# Substitutions in a minibinder against L-rhamnose mutarotase

Target, L-rhamnose mutarotase from an unclassified Pseudoclavibacter (possibly a single domain): MAGPFCMPGVALPRGAISLAFEYGSYRWSPSSRRDACCSPRGALDATLTMRVALHSEIKPGSIEGYRASHAVVPDEIMAAFDRVGIRSWTIFRSGHRLFHDVICDDWDAAIAALDVDPANARWQEDIGRFVELYRDSDGEEGFSPLELVWDLEVQKRGG

Starting minibinder, 67 residues: QSYSERVRRLFRILIRLIKRVGKARIDIEQDPSDPDWYDVTVYVGGRTIPVFVTRSDLQEFLRELLA

Predicted starting complex, target first:
């Protein structure tokens, strides 16, 4: 099995190049920044959205700081969420506990993309001053979605 | 976790997503200031995922995607 990227035949771009992948086939083509207007703002597969719940906790003394930082979330963060397929994100507070309700197309993909996004890095550094930790479904520290116990709409569909 | 480890994690997830969706466009442009770095944008399933990556991480991504 040849490693095509290790071969001299994989041209390193002197400018911009595009790879079009389609059902196991692919082709290379020159790209243009003018093609950026054709970026997908189109329909994600809306029938495959998922709901994610998170639990995080505010540091002692930091409730007001957390509230103030979320009064107006930066436009660059909202744009990043839109690009990666986050459709809604609501945060509820109970004391120092925060409960997040997120609708997105693919949570793992969205988080992995945000994790290398410079705007998100600045945002996470800013709000990290107020956030103590995340907890999983067992109450242990960890950034992972909470267990979905029951969903009315799933039951209505015969689930 | 290093930046490169985060990039490689993203790329593993993107490969699964691209193969599941069946269609993607990947725009690649070498950074004009540093030839070992690339601006990569992945378009898949209506998502637009930009990432700044090293040549080594990009090579591994393409090798795995196109294998």
């Amino acid at each position: 099995m040849a490693g095509p990227f290790c071969m001299p035949g994989v041209a390193l771009p002197r400018g911009a190049i595009s790879l079009a992948f389609e059902y196991g086939s692919y082709r290379w083509s020159p790209s243009s920044r003018r093609d950026a207007c054709c970026s997908p703002r189109g329909a994600l597969d809306a029938t495959l959205t998922m709901r994610v719940a998170l639990h995080s906790e505010i540091k002692p003394g930091s409730i007001e700081g957390y509230r103030a930082s979320h009064a107006v979330v930066p436009d660059e963060i909202m744009a990043a969420f839109d690009r990666v397929g986050i459709r809604s994100w609501t945060i509820f507070r109970s004391g120092h506990r925060l409960f997040h309700d997120v609708i997105c197309d693919d949570w793992d993909a969205a988080i992995a993309a945000l994790d290398v996004d410079p705007a998100n890095a600045r945002w996470q550094e800013d709000i990290g001053r107020f956030v103590e930790l995340y907890r999983d479904s067992d109450g242990e520290e960890g950034f992972s979605p909470l267990e979905l116990v029951w969903d009315l709409e799933v039951q209505k569909r015969g689930g | 976790q290093s930046y490169s480890e985060r990039v490689r994690r993203l790329f593993r997830i993107l490969i699964r997503l691209i193969k599941r969706v069946g269609k993607a466009r990947i725009d690649i442009e070498q950074d004009p200031s540093d030839p070992d770095w690339y601006d990569v944008t992945v378009y898949v399933g209506g998502r637009t995922i930009p990432v700044f990556v090293t040549r080594s991480d990009l090579q591994e991504f393409l090798r795995e995607l196109l294998a």

The site had two main parts. The binder's first strand paired with a target strand through backbone hydrogen bonds to Ile17, Leu19 and Phe21, while its second helix covered nearby target residues, including Tyr26 and Trp28. The binder's first helix and third strand met a helical surface of the target, where Val84, Ala109, Ala112, Ala113 and Val116 lay among Asp106, Asp108 and Asp115.

All structures and binding outcomes here were predicted by computer, and none was measured. Each trial was compared with the parent sequence, meaning the best design up to that point.

## The binder's helices and third strand

The first trial was Q59N, under which predicted affinity for the target held steady. Gln59, in the binder's second helix, had made no consistent contact, and the shorter asparagine only grazed the target's Met7. Either amide seemed acceptable here, and the parent sequence was retained.

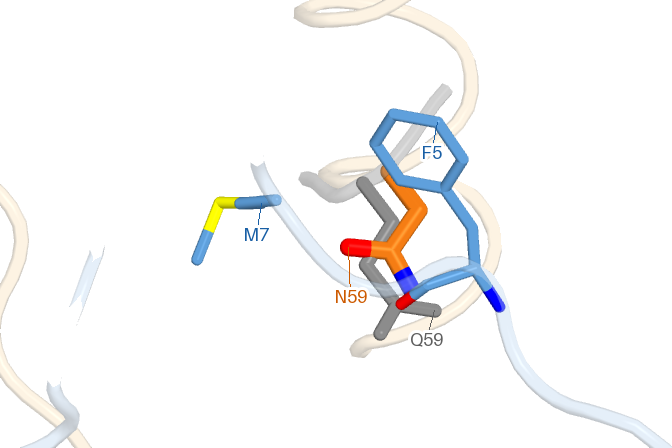
Q59N near target Phe5 and Met7, with the old side chain in gray, the new one in orange and target residues in blue. Only one of the repeated predictions is pictured each time, with dashes for its possible hydrogen bonds; the discussion ignores those that don't recur across predictions.

There was reason to expect that L17H made binding much weaker. Leu17, in the binder's first helix, had only brushed the target's Asp106 and Ala109, yet with histidine the complex could not be modelled reliably. Such light contacts hardly explained the loss. The leucine may have supported the binder's own fold, a role less suited to a polar ring.

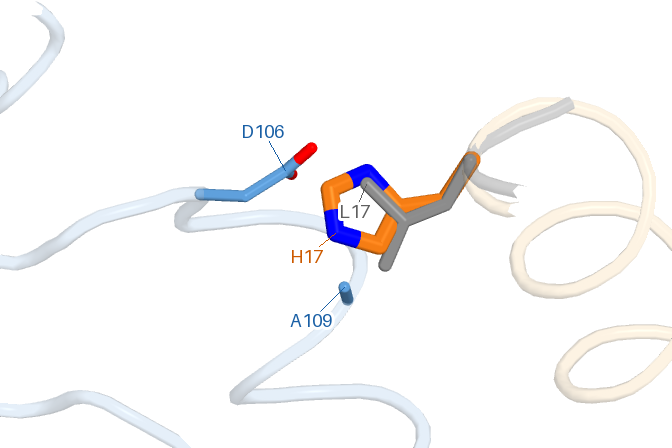
L17H laid onto the parent's pose, beside target Asp106 and Ala109.

For the I49V variant, binding was expected to be weaker than the parent's. Ile49, on the binder's third strand, had rested against the target's Ala113, and the valine variant had no dependable placement. Alanine projects very little from a helix, so the extra carbon of isoleucine may have been needed to reach it.

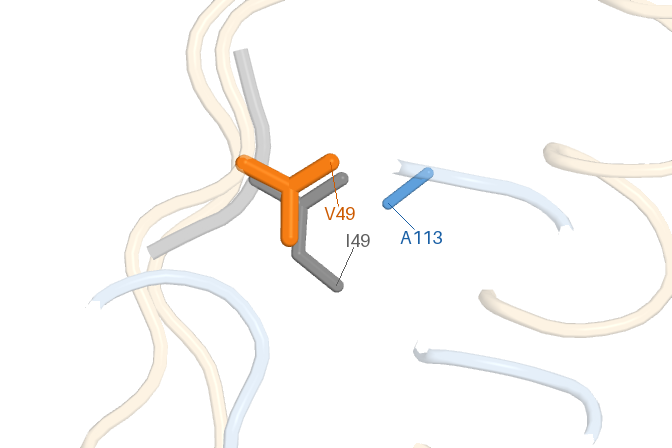
I49V beside target Ala113.

Under A67L, computed affinity stayed about level. The binder's last residue went from having no regular partner to lying against the target's Phe5, and binder Leu62 picked up Met7. However, binder Arg6 lost its salt bridge to the target's Asp115. These changes may have offset each other, and the substitution was not kept.

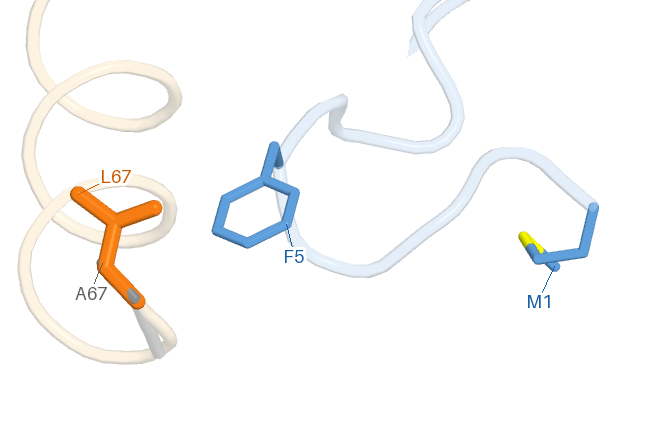
A67L with target Met1 and Phe5.

The prediction for L10R was of far weaker binding. Leu10, in the binder's first helix, had covered the target's Ala112 and Ala113, and arginine left the binding arrangement uncertain. Two methyl groups offer nothing to compensate a buried charge, which probably made this patch a poor home for arginine despite the aspartates nearby.

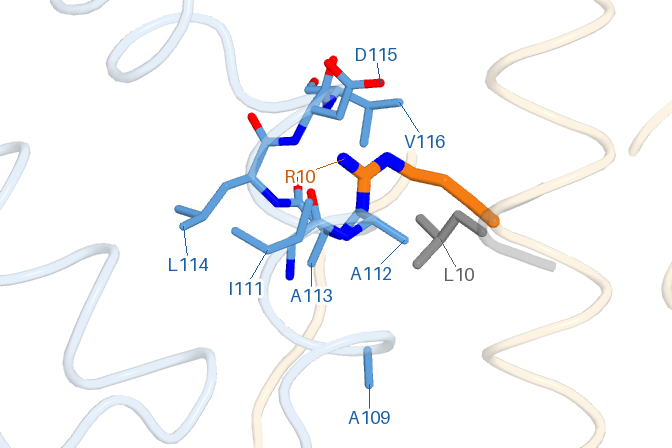
L10R superimposed on the parent's pose, with the target helix around Ala112 and Ala113.

## The paired strand and its flanking helices

For R25E, binding was expected to be stronger than the parent's. Arg25, on the binder's first strand, had lightly touched the target's Ser18, Leu19, Asp35, Ala36 and Cys38. Glutamate kept only the faint contacts with Ser18 and Leu19, and binder Ile13 lost touch with the target's Asp108. No new contact accounted for the gain, although the charge reversal might have suited the local electrostatics. R25E was carried forward.

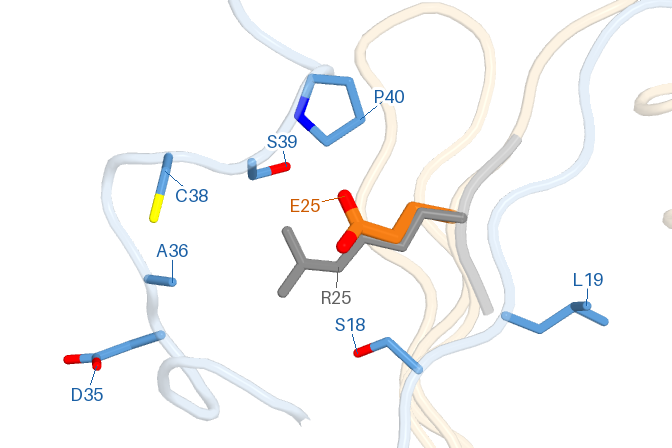
R25E among target Ser18, Leu19, Asp35, Ala36 and Cys38.

Under I13V, predicted affinity went down. Ile13, in the binder's first helix, lay against the target's Ala109, and valine reached both Ala109 and Asp108, so lost contacts were not the explanation. Valine is smaller and less favorable in a helix, and either property could have mattered.

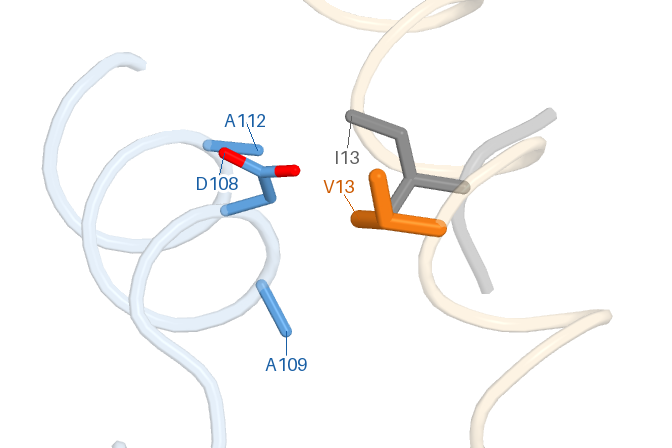
I13V facing target Asp108, Ala109 and Ala112.

There was reason to expect that L58V weakened binding. Both side chains met the target's Leu12 from the binder's second helix. Elsewhere, binder Glu29 gained a salt bridge to the target's Arg33, and binder Ile13 and Arg47 reached Asp108 and Gly85, respectively. Binder Arg6 lost its hydrogen bond to the Asp115 backbone. A shorter, β-branched residue may have altered how the helix sat, at a cost these additions did not repay.

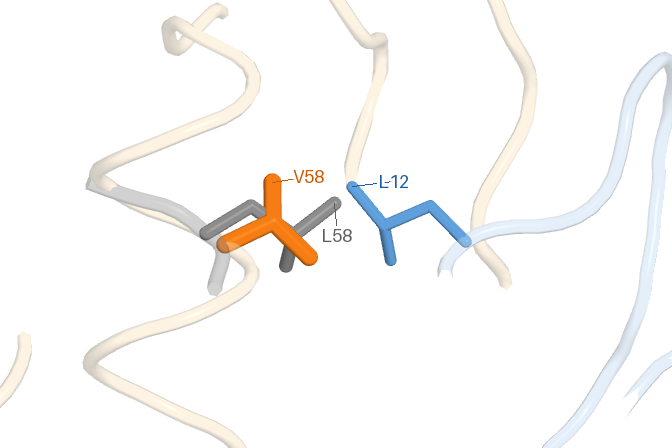
L58V against target Leu12.

The R55Y variant was predicted to bind more weakly than the parent. Arg55, also in the binder's second helix, had just skimmed the target's Leu12, while tyrosine found no lasting partner. Binder Ile13 regained the target's Asp108. These small differences left the decline unexplained.

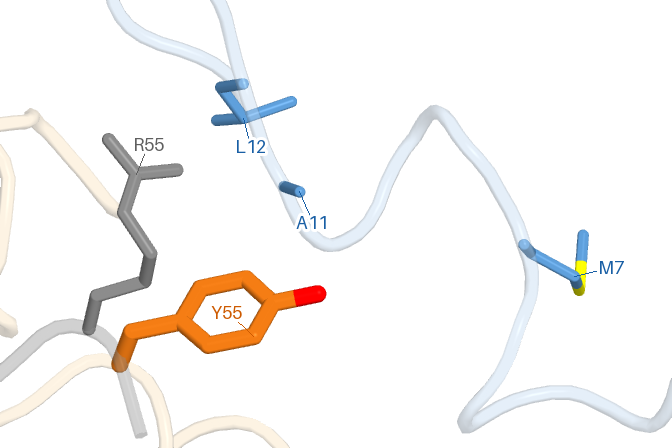
R55Y near target Met7, Ala11 and Leu12.

Under I28N, modelled affinity fell. Ile28, on the binder's first strand, had hydrogen-bonded through its backbone to the target's Ile17 and nestled against Ile17 and Trp28. Asparagine instead bonded to the backbone of the target's Pro13, and the binder shifted. At the strand's other end, binder Gly22 lost its backbone bond to the target's Tyr23, and binder Lys23 left Glu22 and Tyr23, although the Ile13 contact with target Asp108 returned. The hydrophobic side chain at position 28 appeared to help hold the whole pairing in place.

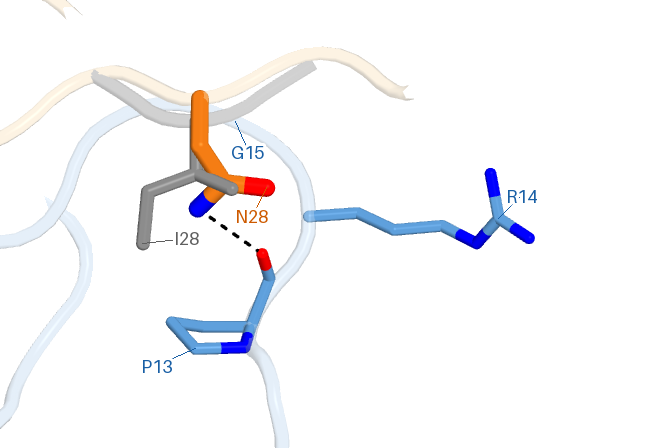
I28N near target Pro13, Arg14 and Gly15, with the old binder laid onto the new pose.

## The binder's loops

There was reason to expect that S33R made binding stronger. Neither serine nor arginine at this binder loop position made a persistent contact with the target. The only contact gained was between binder Ile13 and target Asp108, which had also appeared in weaker variants and so was a poor explanation. The benefit may have been indirect, through loop conformation or overall charge. S33R joined R25E in the parent sequence.

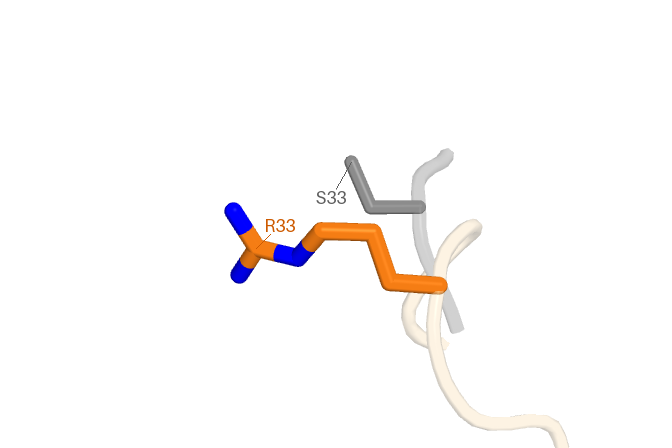
S33R, with no target residue close enough to be drawn.

For G45Q, the expectation was weaker binding than the parent's. Gly45, in the loop before the binder's third strand, had lightly met the target's Leu44. Glutamine held no contact of its own, though binder Arg47 gained the target's Gly85. Glycine can adopt backbone angles that strain other residues, and this loop may have relied on them.

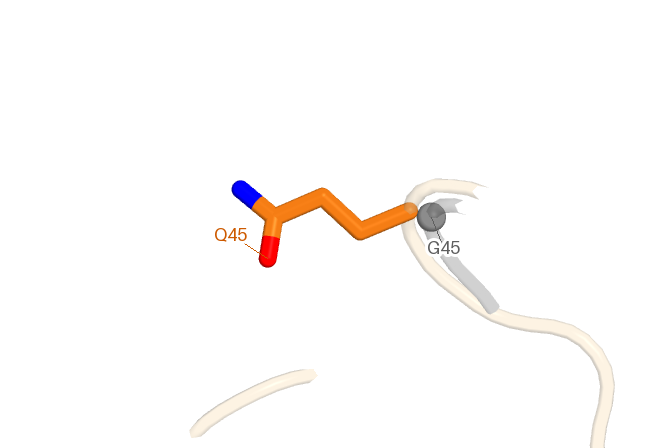
G45Q, with no target residue within drawing range.

Under G45F, predicted affinity dropped sharply. Phenylalanine traded the glycine's faint contact with target Leu44 for a firmer one with Ala46, and binder Arg47 formed a salt bridge with the target's Asp105. Since both a polar and an aromatic replacement did worse, the position probably needed glycine's flexibility or small size.

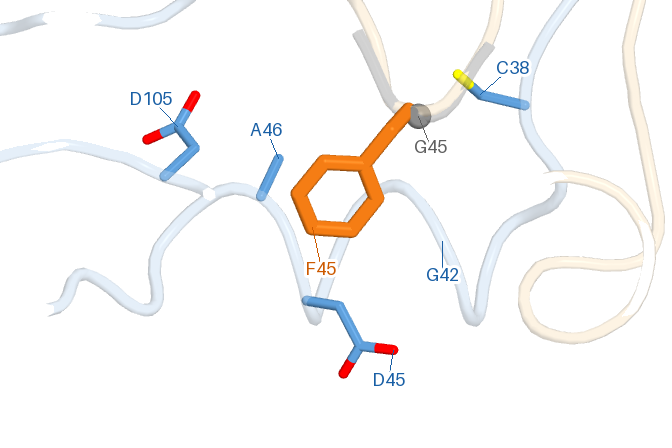
G45F near target Cys38, Gly42, Asp45, Ala46 and Asp105.

## Contacts with the target's Phe21 and Val116

There was reason to expect that A24V made binding weaker. Valine kept the backbone hydrogen bond from the binder's first strand to the target's Phe21 and added side-chain contact with it. However, binder Leu65 lost Phe21, Glu29 lost the target's Ala16, and Arg47 lost the target's Val84. Binder Asp27 gained a salt bridge to target Arg33, and binder Leu58 and Gln59 met target Leu12. The extra bulk plausibly crowded a spot that alanine already fitted.

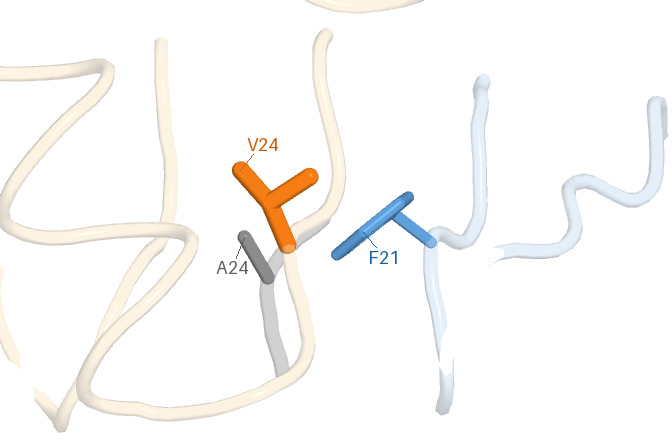
A24V beside target Phe21.

The Y3I variant was expected to bind far more weakly than the parent. Tyr3, at the start of the binder's first helix, had lain against the target's Val116. With isoleucine, no trustworthy arrangement of the complex emerged. A compact, branched side chain may have been unable to cover the same surface as the ring.

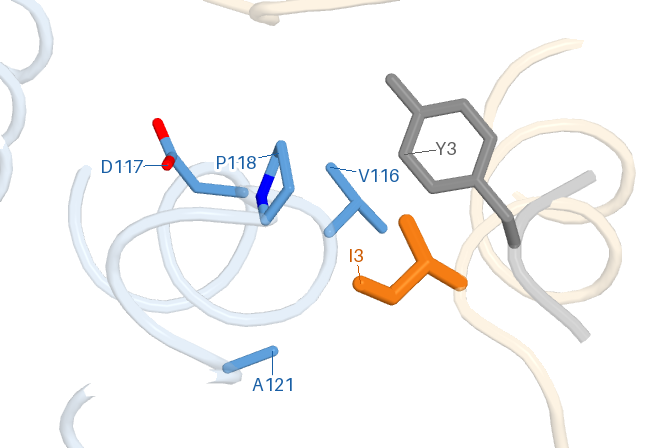
Y3I with target Val116, Asp117, Pro118 and Ala121.

Under Y3M, computed affinity also went down steeply. Methionine did preserve the contact with the target's Val116, and binder Arg47 gained Gly85, but binder Arg6 lost its hydrogen bond to the Asp115 backbone. Together, the two replacements suggested that hydrophobicity alone was insufficient and that tyrosine's broad ring, or perhaps its hydroxyl, mattered.

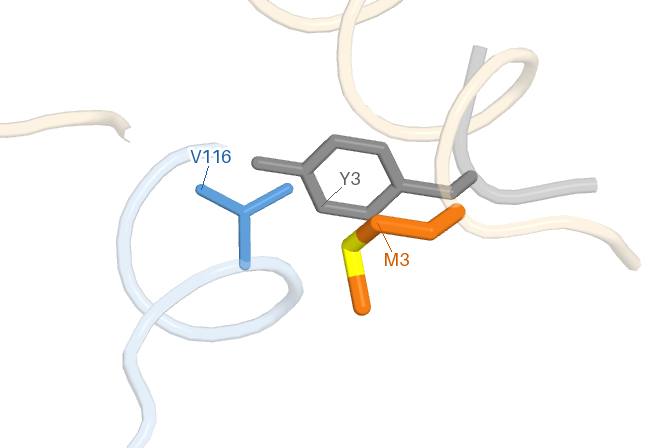
Y3M against target Val116.

## The binder's third and first strands

The prediction for P50N was of much weaker binding. Pro50, in the binder's third strand, had glanced off the target's Arg83, and asparagine made no stable contact. Binder Arg47 gained a salt bridge to target Asp105, and binder Leu58 and Gln59 reached target Leu12, while binder Leu62 lost Phe5. Changes so widely spread hinted that proline's rigid backbone had helped set the binder's shape.

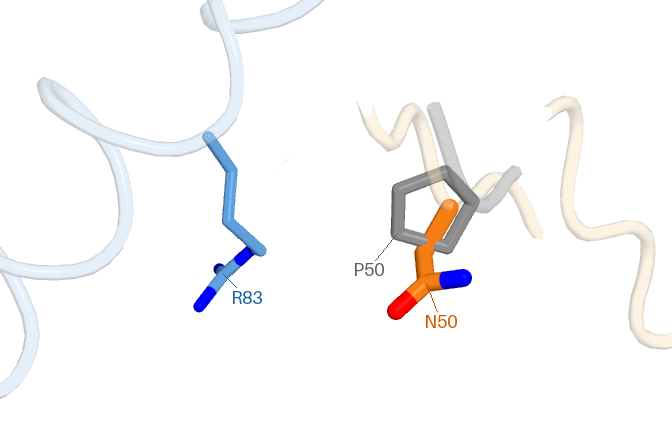
P50N beside target Arg83.

For the R47M variant, binding was expected to be far stronger than the parent's. Arg47, on the binder's third strand, had lain against the target's Val84 and Asp105. Methionine kept both contacts and added Gly85. Arginine had also reached Gly85 in several weaker variants, so the nature of the side chain probably counted for more than that addition. Methionine could fill this partly nonpolar spot without the cost of stripping water from a charge. R47M was carried forward.

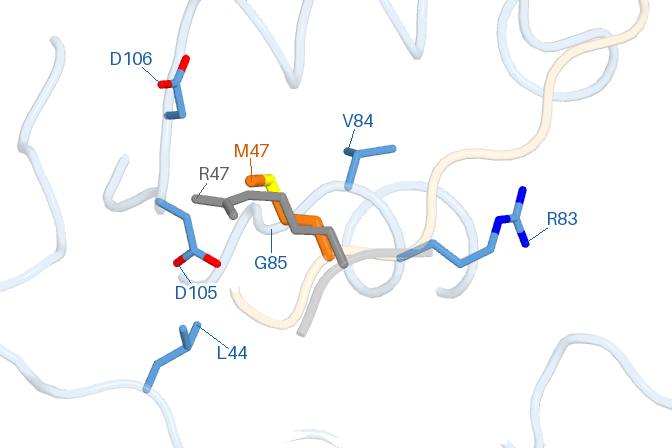
R47M among target Leu44, Arg83, Val84, Gly85, Asp105 and Asp106.

Under E25R, which restored the original residue, predicted affinity was essentially unchanged. In this parent, binder Glu25 formed a salt bridge with the target's Arg33, whereas arginine leaned against the target's Pro40. The two interactions may have been of similar value, and glutamate's earlier advantage seemed to depend on the surrounding sequence. Glu25 was retained.

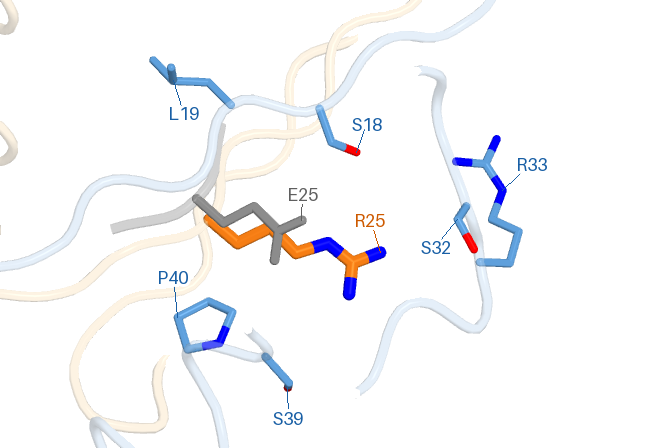
E25R near target Ser18, Leu19, Arg33 and Pro40.

## What the target wants from a binder

The best design overall carried R25E+S33R+R47M. It was predicted to bind far more strongly than the starting design, with a confidently modelled interface.

Final sequence: QSYSERVRRLFRILIRLIKRVGKAEIDIEQDPRDPDWYDVTVYVGGMTIPVFVTRSDLQEFLRELLA

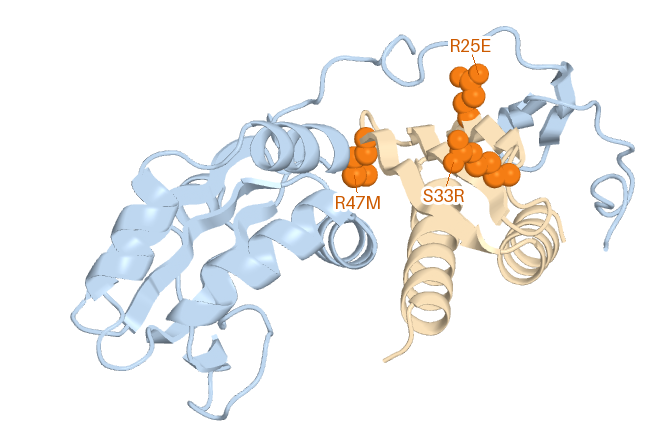
The final complex, with the target in pale blue, the binder in pale orange and side chains that differ from the start as orange spheres.

The predictions favored a strand paired with the target from Ile17 to Phe21, with a small residue at binder position 24 and a hydrophobic one at 28. Binder Ile18, Ile26, Leu62, Leu65 and Leu66 added nonpolar cover there, though none was varied. On the target's helical surface, the preferred binder residues were tyrosine at 3 against Val116, leucine at 10 over Ala112 and Ala113, isoleucines at 13 and 49, and methionine at 47 against Val84 and Gly85. Binder Arg6 and Arg20, also untested, formed salt bridges with the target's Asp115 and Asp106.

The predictions also favored binder Leu17, Arg33, Gly45, Pro50, Arg55 and Leu58, for reasons that direct contacts did not settle. Positions 59 and 67 tolerated the replacements tried, and 25 accepted either charge in the final background. The changes to avoid were charged or polar groups at the hydrophobic anchors, trimming isoleucine or leucine to valine, adding bulk at 24 or 45, and giving up the ring at 3. Extra contacts alone were a poor guide, since several variants gained a salt bridge and were still predicted to bind more weakly.